Side-chain swaps in an antibody Fv directed at a CopC domain-containing protein

The target was a CopC domain-containing protein from an Actinomycetes bacterium: MRKLTSSLFIVLFAASSILETNWAAAHGQFVSSNPKANSVVAKVPKLVWVEFDGNLITIADKQTNFLTVKNSKGKELSDGEAFVSGARVSVNIKDRGANGKIKVSWRIVSEDGHPVSSYLTFTVRK

The starting Fv (heavy chain H:, light chain L:, each numbered sequentially) was: VH: QVQLVQSGAEVKKPGASVKVSCKAFGYTFTDYSTHWVRQAPGQGLEWVGWIIPDDGSTNYAQKFQGRVTMTRDTSISTAYMELSRLRSDDTAVYYCARGAELHQYFQIWGQGTMVTVSS VL: DIQMTQSPSSVSASVGDRVTIACRASESISDEQNWYQQRPGKAPQLLIYAADTLQSGVPSRFSGSGSGTDFTLTINSLQPEDFATYYCQQDIFPPYTFGGGTKLEIK

Predicted starting complex, target first:
Amino acid sequence: MRKLTSSLFIVLFAASSILETNWAAAHGQFVSSNPKANSVVAKVPKLVWVEFDGNLITIADKQTNFLTVKNSKGKELSDGEAFVSGARVSVNIKDRGANGKIKVSWRIVSEDGHPVSSYLTFTVRK
Amino acid sequence: QVQLVQSGAEVKKPGASVKVSCKAFGYTFTDYSTHWVRQAPGQGLEWVGWIIPDDGSTNYAQKFQGRVTMTRDTSISTAYMELSRLRSDDTAVYYCARGAELHQYFQIWGQGTMVTVSS
Amino acid sequence: DIQMTQSPSSVSASVGDRVTIACRASESISDEQNWYQQRPGKAPQLLIYAADTLQSGVPSRFSGSGSGTDFTLTINSLQPEDFATYYCQQDIFPPYTFGGGTKLEIK
């Protein structure tokens, strides 16, 4: 799918600015997460994950995709390295007692090899 | 008033160590990350690392790994940065700075500590 | 490491001018980009965080824009106190790297 979309890149300079296209899906775009962005939850879940619009690249013996989960004081709440299944990066949580705003941050590598970093927040209200 | 006050200038020889202090005033020291940033004369800013005063955890730029140690004493709201095996290119002003809630932009800066390494 | 590239490295301008400083990240960093002002002999001071949000007490003649890789600081109607060095920074992933700086000098 992505290759075909890219090869349709007539777009711009031939078309001489004519047209908007919806085929330009951004690489490594956020689709969904657990917890949901901007949500309020009673407790940090045992597993935090983020889903993207395409599969992520992994390299044997090298971490290429990162997911961190930090409380408002900057403390890392995750336990161990993030792991990838298809289009999803996940990390286990060791400190589920955190309260207040939580920041989930990632650096992922989509199938085209470009790294993308972004973040979301959610709130724990006990 | 919210501020960070650092220890005074240091002159060291190559191979020595230096320990710079950073005392926090006017805010709860354990609620925010504390960062160290250095600036060589006439040069730009370089991030050295952070400490989380609440639990003492640290993160160092790879360039300083093995030579820098960051500690804190929460009873006196003070962070420390120690840099060992000094060399002439460690000559710089060393700043401490406070991070924001959830983010690592620096709203409060110390006045800076000049560390000069010369033979 | 994420490299932050500023341009220009220096600019000469007059009071009242509009100045634009660019900052480019080596990979996408969302809106996790900040601007600092450093006057000679002083510690840096935060101007703008999250790409476009003014820090409390910063005059409205300063504005930031951008997302992803390309970011801009704009100073409208330059004042005498604005002659300083400006640094961009990313805070998405450590090391929290700075740009090389842009020195704004009086013409």

All structures and binding outcomes described here were predicted in silico, and none was measured.

Design 1, H:Ser57→Thr/L:Ile92→Leu/L:Phe93→Tyr, was predicted to bind far worse than the starting baseline. In CDR-L3, L:Ile92 had rested against target Ser117 and Ser118, and L:Phe93 against target Phe66, Ser105, Trp106 and Arg107, whereas H:Ser57 had no consistent partner. Although the swaps were conservative, the variant could not be placed reliably, and no single cause could be identified.

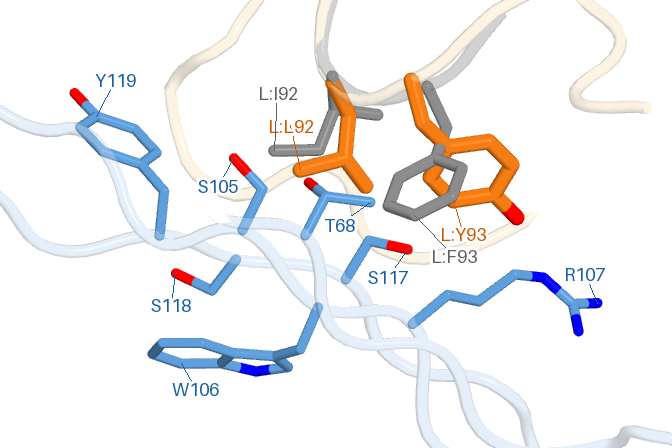
L:Phe93→Tyr/L:Ile92→Leu overlaid on the baseline pose near target Arg107 and Ser117, with old side chains gray, new ones orange and target residues blue. Dashes in these pictures mark polar contacts in a single prediction; the text goes by what most predictions agree on, which may be fewer bonds.

Design 2, H:Ile52→Leu, outperformed the baseline in silico and replaced it. Either side chain at this CDR-H2 position lay against Gly74 in a target loop, while elsewhere L:Phe93 gained contact with target Ser117. Leucine branches farther from the backbone than isoleucine, which may have let the same hydrophobic bulk fit the loop more comfortably.

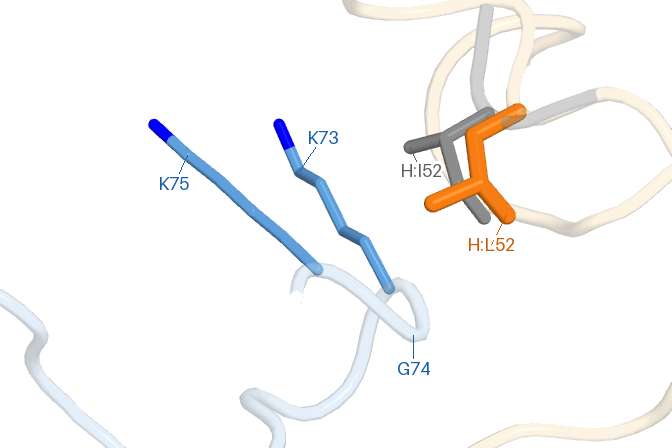
H:Ile52→Leu beside target Lys73, Gly74 and Lys75.

Design 3, H:Ser33→Leu/H:His103→Phe, was predicted to bind more tightly, and both swaps were kept. In CDR-H3, phenylalanine gave up histidine's hydrogen bond to target Lys103 but still packed against that lysine and Tyr119, suggesting that a nonpolar ring sufficed. H:Leu33, like the serine, only grazed target Lys73, and H:Leu52 moved from target Gly74 to Lys73. The two contributions could not be separated.

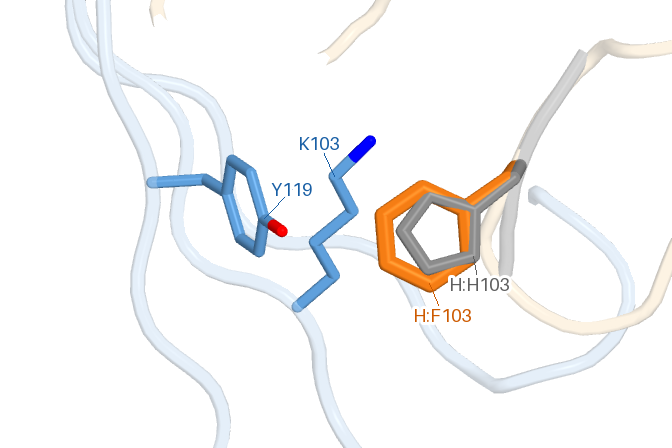
H:His103→Phe beside target Lys103 and Tyr119.

Design 4, H:Ala100→Asp/L:Ser28→Gly/L:Phe93→Gly, was much less likely to bind, by the model, and had no dependable placement. H:Ala100 had skimmed target Ser72, L:Ser28 had shared a backbone hydrogen bond with target Ser117, and L:Phe93 had covered target Ser105, Trp106, Arg107 and Ser117. Removing the ring and loosening two loops with glycine were plausible causes.

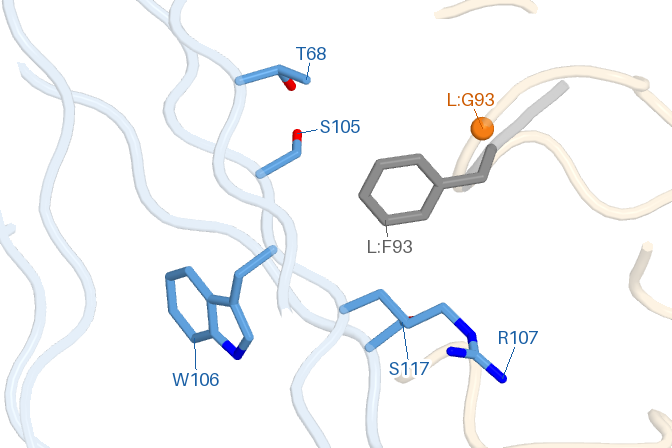
L:Phe93→Gly overlaid on the baseline pose near target Ser105, Trp106 and Arg107.

Design 5, H:Gln104→Asn/L:Ser28→Leu/L:Gln33→Arg, was predicted to bind better and became the baseline. In CDR-L1, L:Leu28 kept the backbone bond to target Ser117 and added packing against Val116. The other swapped positions had no lasting target contact before or after. L:Ser30 and L:Ile92 reached target Tyr119, L:Ser30 lost its hydrogen bond to target Ser118, and L:Phe93 traded target Ser105 and Trp106 for Phe66. The hydrophobic pairing of leucine with valine may have helped, but was not tested alone.

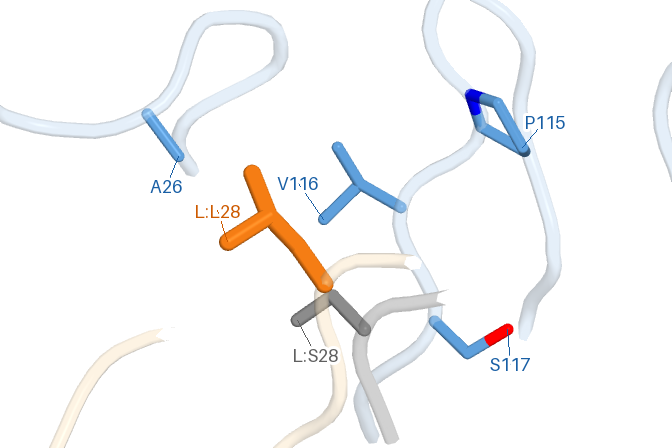
L:Ser28→Leu beside target Pro115, Val116 and Ser117.

Design 6, H:Leu33→Asp/H:Asp54→Met/H:Phe103→Lys, greatly underperformed in silico, and its orientation was unresolved. H:Asp54 had formed a salt bridge with target Lys73, which methionine could not supply, and H:Leu33 had lightly touched the same lysine. Replacing H:Phe103 put a positive charge where a ring had met target Lys103 and Tyr119, possibly adding repulsion.

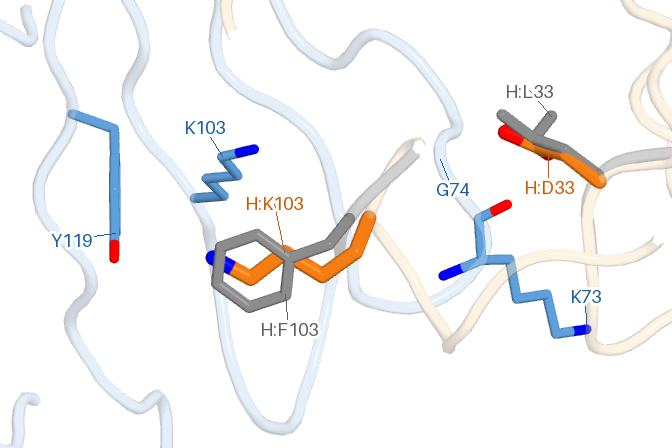
H:Phe103→Lys/H:Leu33→Asp overlaid on the baseline pose near target Lys73, Lys103 and Tyr119.

In design 7, H:Thr30→Tyr was predicted to be harmless but offered no advantage, so it was not retained. Threonine and tyrosine both made only marginal contact with target Lys73. This CDR-H1 position apparently lay at the rim, with room for a ring but little for it to engage.

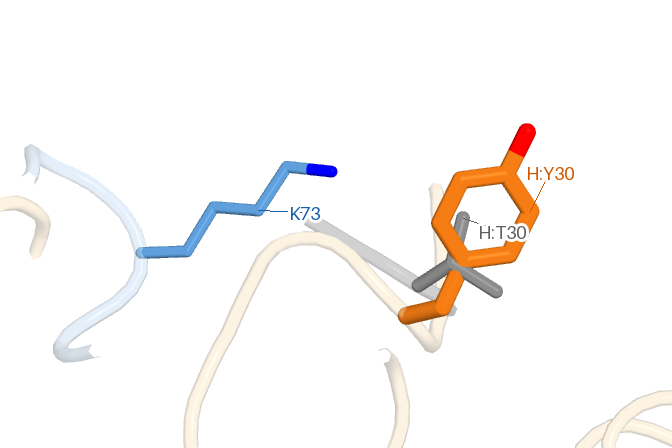
H:Thr30→Tyr beside target Lys73.

In design 8, L:Ser30→Phe was predicted to be very harmful, and no credible complex emerged. The serine had sat close to a target strand, bonding backbone to backbone with Ser117 and touching Ser118 and Tyr119. A bulky ring probably could not fit at such short range.

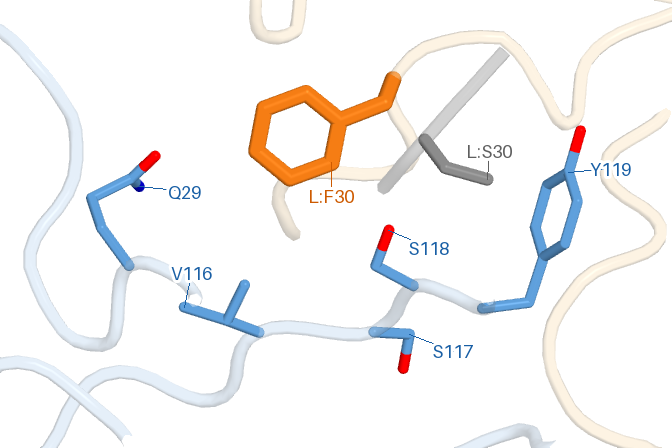
L:Ser30→Phe overlaid on the baseline pose near target Ser117, Ser118 and Tyr119.

Design 9, L:Glu27→Tyr/L:Leu28→Asn, was predicted to bind much more weakly. L:Glu27 had formed a salt bridge with target Arg107 and touched Pro115, whereas tyrosine merely leaned on the arginine. L:Asn28 made hydrogen bonds to target Pro115 and Ser117 but lacked leucine's contact with Val116. The Fv shifted, also breaking the bridge from H:Asp31 to target Lys73. The new polar contacts seemingly did not repay these losses.

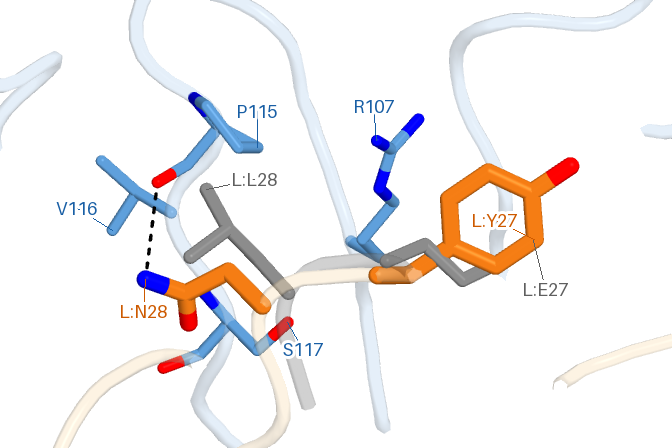
L:Leu28→Asn/L:Glu27→Tyr near target Arg107, Pro115 and Val116, with the baseline overlaid.

Design 10, H:Leu52→Trp/H:Phe103→Tyr/L:Glu27→Tyr, underperformed in silico by a wide margin. Tryptophan met target Lys73 and Lys75 as leucine had, but H:Tyr103 only brushed the phenylalanine's former partners. L:Tyr27 lay against target Phe66 and Arg107 without a salt bridge. In the altered pose, H:Asp31 and H:Asp54 also lost their bridges to target Lys73, suggesting that aromatic bulk was a poor exchange for charge pairing.

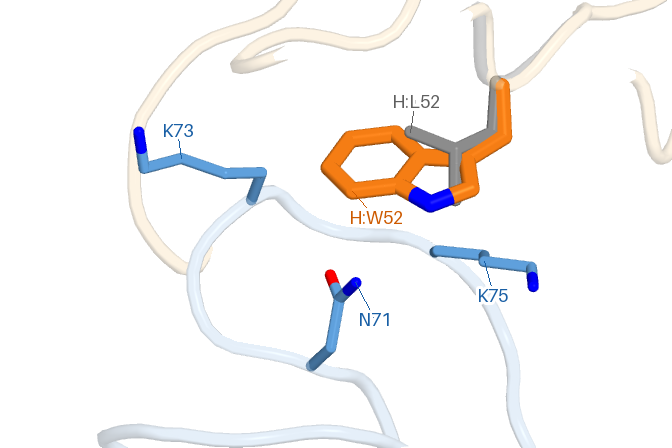
H:Leu52→Trp near target Lys73 and Lys75, with the baseline overlaid.

For design 11, H:Asp31→Asn/L:Glu27→Arg/L:Ile29→Leu, the model made binding far less likely. Neutral H:Asn31 lost the salt bridge to target Lys73, and L:Arg27, although packed against target Phe66 and Arg107, brought like charges together. L:Leu29 stayed at the fringe of target Ser117, as isoleucine had. The Fv moved, and new contacts from H:Trp50 to target Lys75 and Glu76 apparently could not offset the poorer charge match.

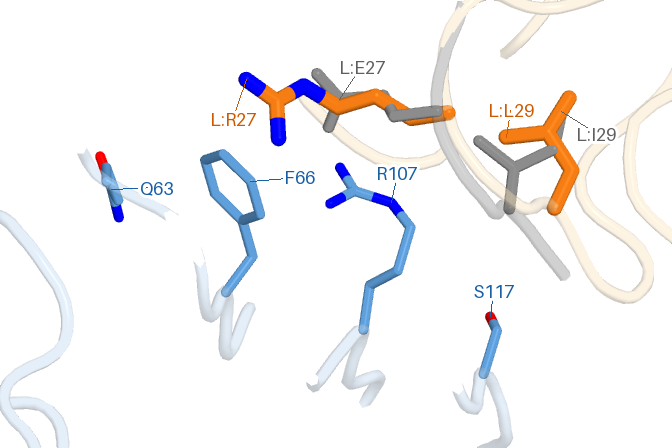
L:Glu27→Arg/L:Ile29→Leu near target Phe66, Arg107 and Ser117, with the baseline overlaid.

Design 12, H:Asp31→Tyr/L:Glu32→Phe/L:Ile92→Tyr, was predicted to bind far worse and could not be positioned with confidence. H:Asp31 and L:Glu32 had paired with target Lys73 and Lys103, respectively, and uncharged rings could not replace those salt bridges. Tyrosine may also have crowded the target strand from Ser117 to Tyr119, where L:Ile92 had rested.

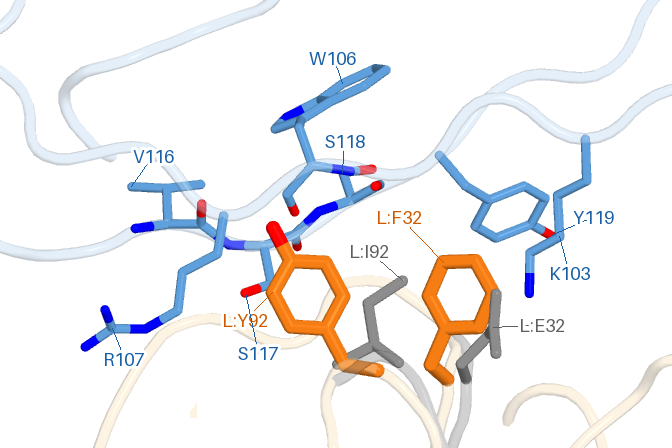
L:Ile92→Tyr/L:Glu32→Phe overlaid on the baseline pose near target Lys103, Ser117 and Tyr119.

With H:Tyr32→Leu/H:Leu102→Glu/L:Asp31→Phe, design 13 was predicted to bind much more weakly. In CDR-H3, H:Glu102 still held target Ser72 but lost leucine's contacts with Lys101 and Lys103, hinting that these lysines served here as a nonpolar surface. L:Phe31 replaced a hydrogen bond to target Tyr119 with packing, and H:Leu32 lost tyrosine's faint contact with target Lys73. The pose also changed, further obscuring each swap's share.

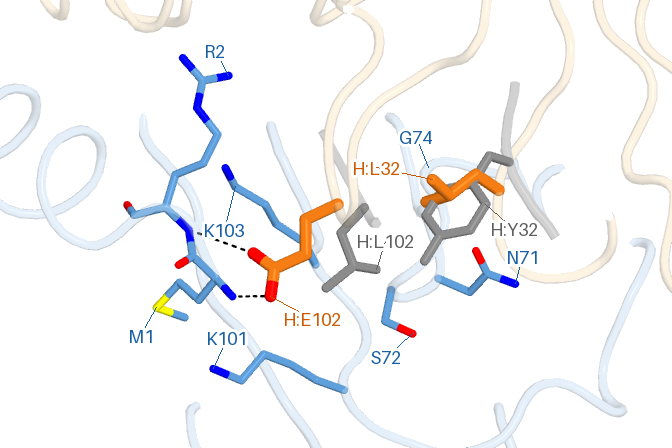
H:Leu102→Glu/H:Tyr32→Leu with target Ser72, Lys101 and Lys103.

The single swap in design 14, H:Leu52→Asn, was predicted to be strongly harmful and left the binding mode uncertain. Leucine had lain against target Lys73 and Lys75. Because asparagine is similar in size but polar, the result suggested a need for hydrophobic contact, perhaps with the lysines' aliphatic stems.

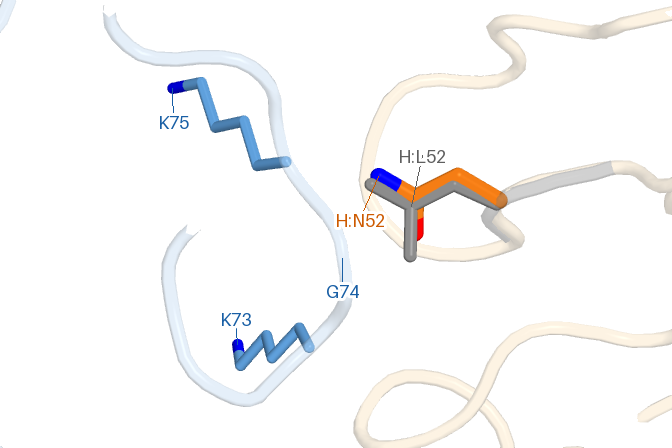
H:Leu52→Asn overlaid on the baseline pose near target Lys73, Gly74 and Lys75.

Design 15, L:Asp31→Phe alone, underperformed the baseline in silico. The aspartate's hydrogen bond to target Tyr119 disappeared, the ring found no stable partner, and neighboring L:Ser30 also lost contact with that tyrosine. A hydrogen-bond acceptor thus seemed preferable here. The decline was milder than in design 13, implying that the heavy-chain swaps had added to that loss.

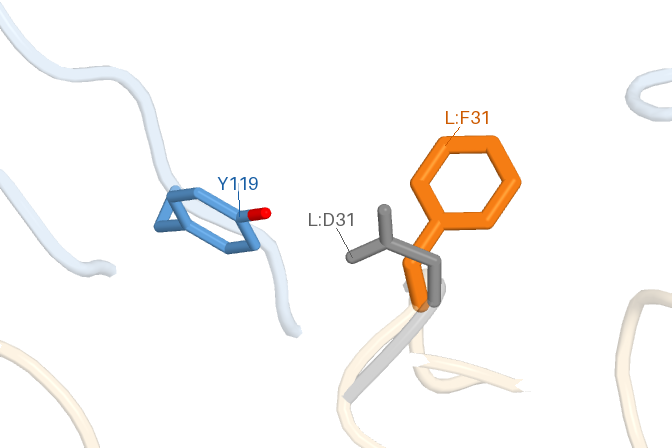
L:Asp31→Phe with target Tyr119.

Design 16, H:Thr30→Ala/L:Ser30→Leu, was far less likely to bind, by the model. H:Ala30 remained as peripheral to target Lys73 as threonine had been. L:Leu30 pressed against target Ser117, but the Fv shifted, and both this residue and L:Leu28 lost their backbone bonds to it. Together with designs 7 and 8, this pointed to light-chain crowding as the likelier cause.

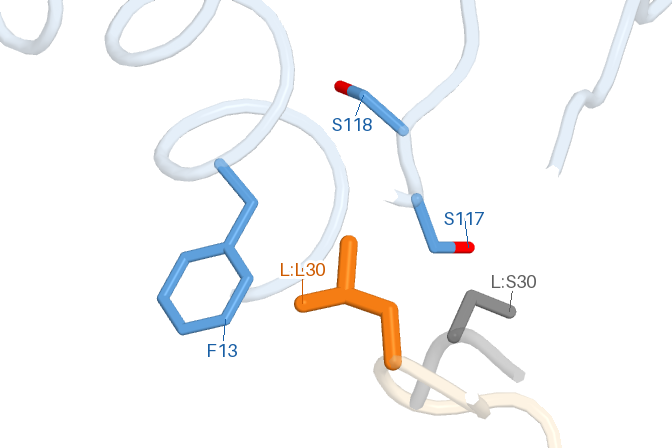
L:Ser30→Leu near target Ser117 and Ser118, with the baseline overlaid.

Design 17, H:Leu52→Thr/L:Ser30→Gly, was predicted to bind much worse. The shorter threonine scarcely reached target Lys73 and Lys75, and glycine kept only a glancing contact with target Ser117 in place of serine's backbone bond and packing. As the pose changed, L:Leu28 left target Val116 and L:Ile92 left target Tyr119. Both replacements may have been too small, although neither was tested alone.

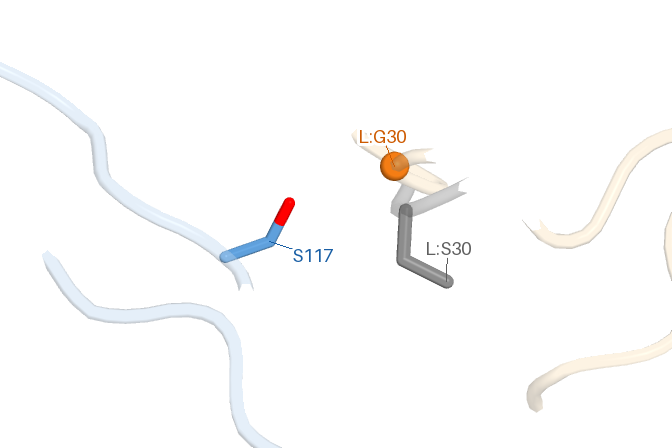
L:Ser30→Gly near target Ser117, with the baseline overlaid.

The best design overall was design 5, which carried H:Ser33→Leu/H:Ile52→Leu/H:His103→Phe/H:Gln104→Asn/L:Ser28→Leu/L:Gln33→Arg. It was predicted to bind far better than the starting Fv, with a confidently modeled interface.

Its sequence was: VH: QVQLVQSGAEVKKPGASVKVSCKAFGYTFTDYLTHWVRQAPGQGLEWVGWILPDDGSTNYAQKFQGRVTMTRDTSISTAYMELSRLRSDDTAVYYCARGAELFNYFQIWGQGTMVTVSS VL: DIQMTQSPSSVSASVGDRVTIACRASELISDERNWYQQRPGKAPQLLIYAADTLQSGVPSRFSGSGSGTDFTLTINSLQPEDFATYYCQQDIFPPYTFGGGTKLEIK

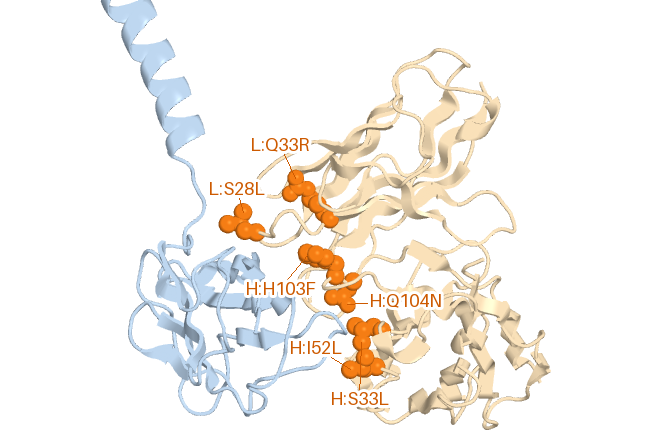
The whole final complex, with the target pale blue, the binder pale orange and side chains that differ from the start as orange spheres.

Overall, the predictions favored acidic residues facing the target's positive charges: H:Asp31 and H:Asp54 at Lys73, L:Glu32 at Lys103 and L:Glu27 at Arg107, although these were changed only in combination. They also favored nonpolar packing on the target, with H:Leu52 against Lys73 and Lys75, H:Leu102 against Ser72, Lys101 and Lys103, H:Phe103 against Lys103 and Tyr119, and L:Phe93 against Phe66 and Arg107. Along the target strand from Val116 to Tyr119, the preferred arrangement combined backbone hydrogen bonds from L:Leu28 and the small L:Ser30, aliphatic contact from L:Leu28 and L:Ile92, and a hydrogen bond from L:Asp31. Single swaps argued against a polar replacement for H:Leu52 and against rings in place of L:Ser30 or L:Asp31. Combined swaps argued, less directly, against removing or reversing the acidic charges and against introducing glycine at the light-chain contacts.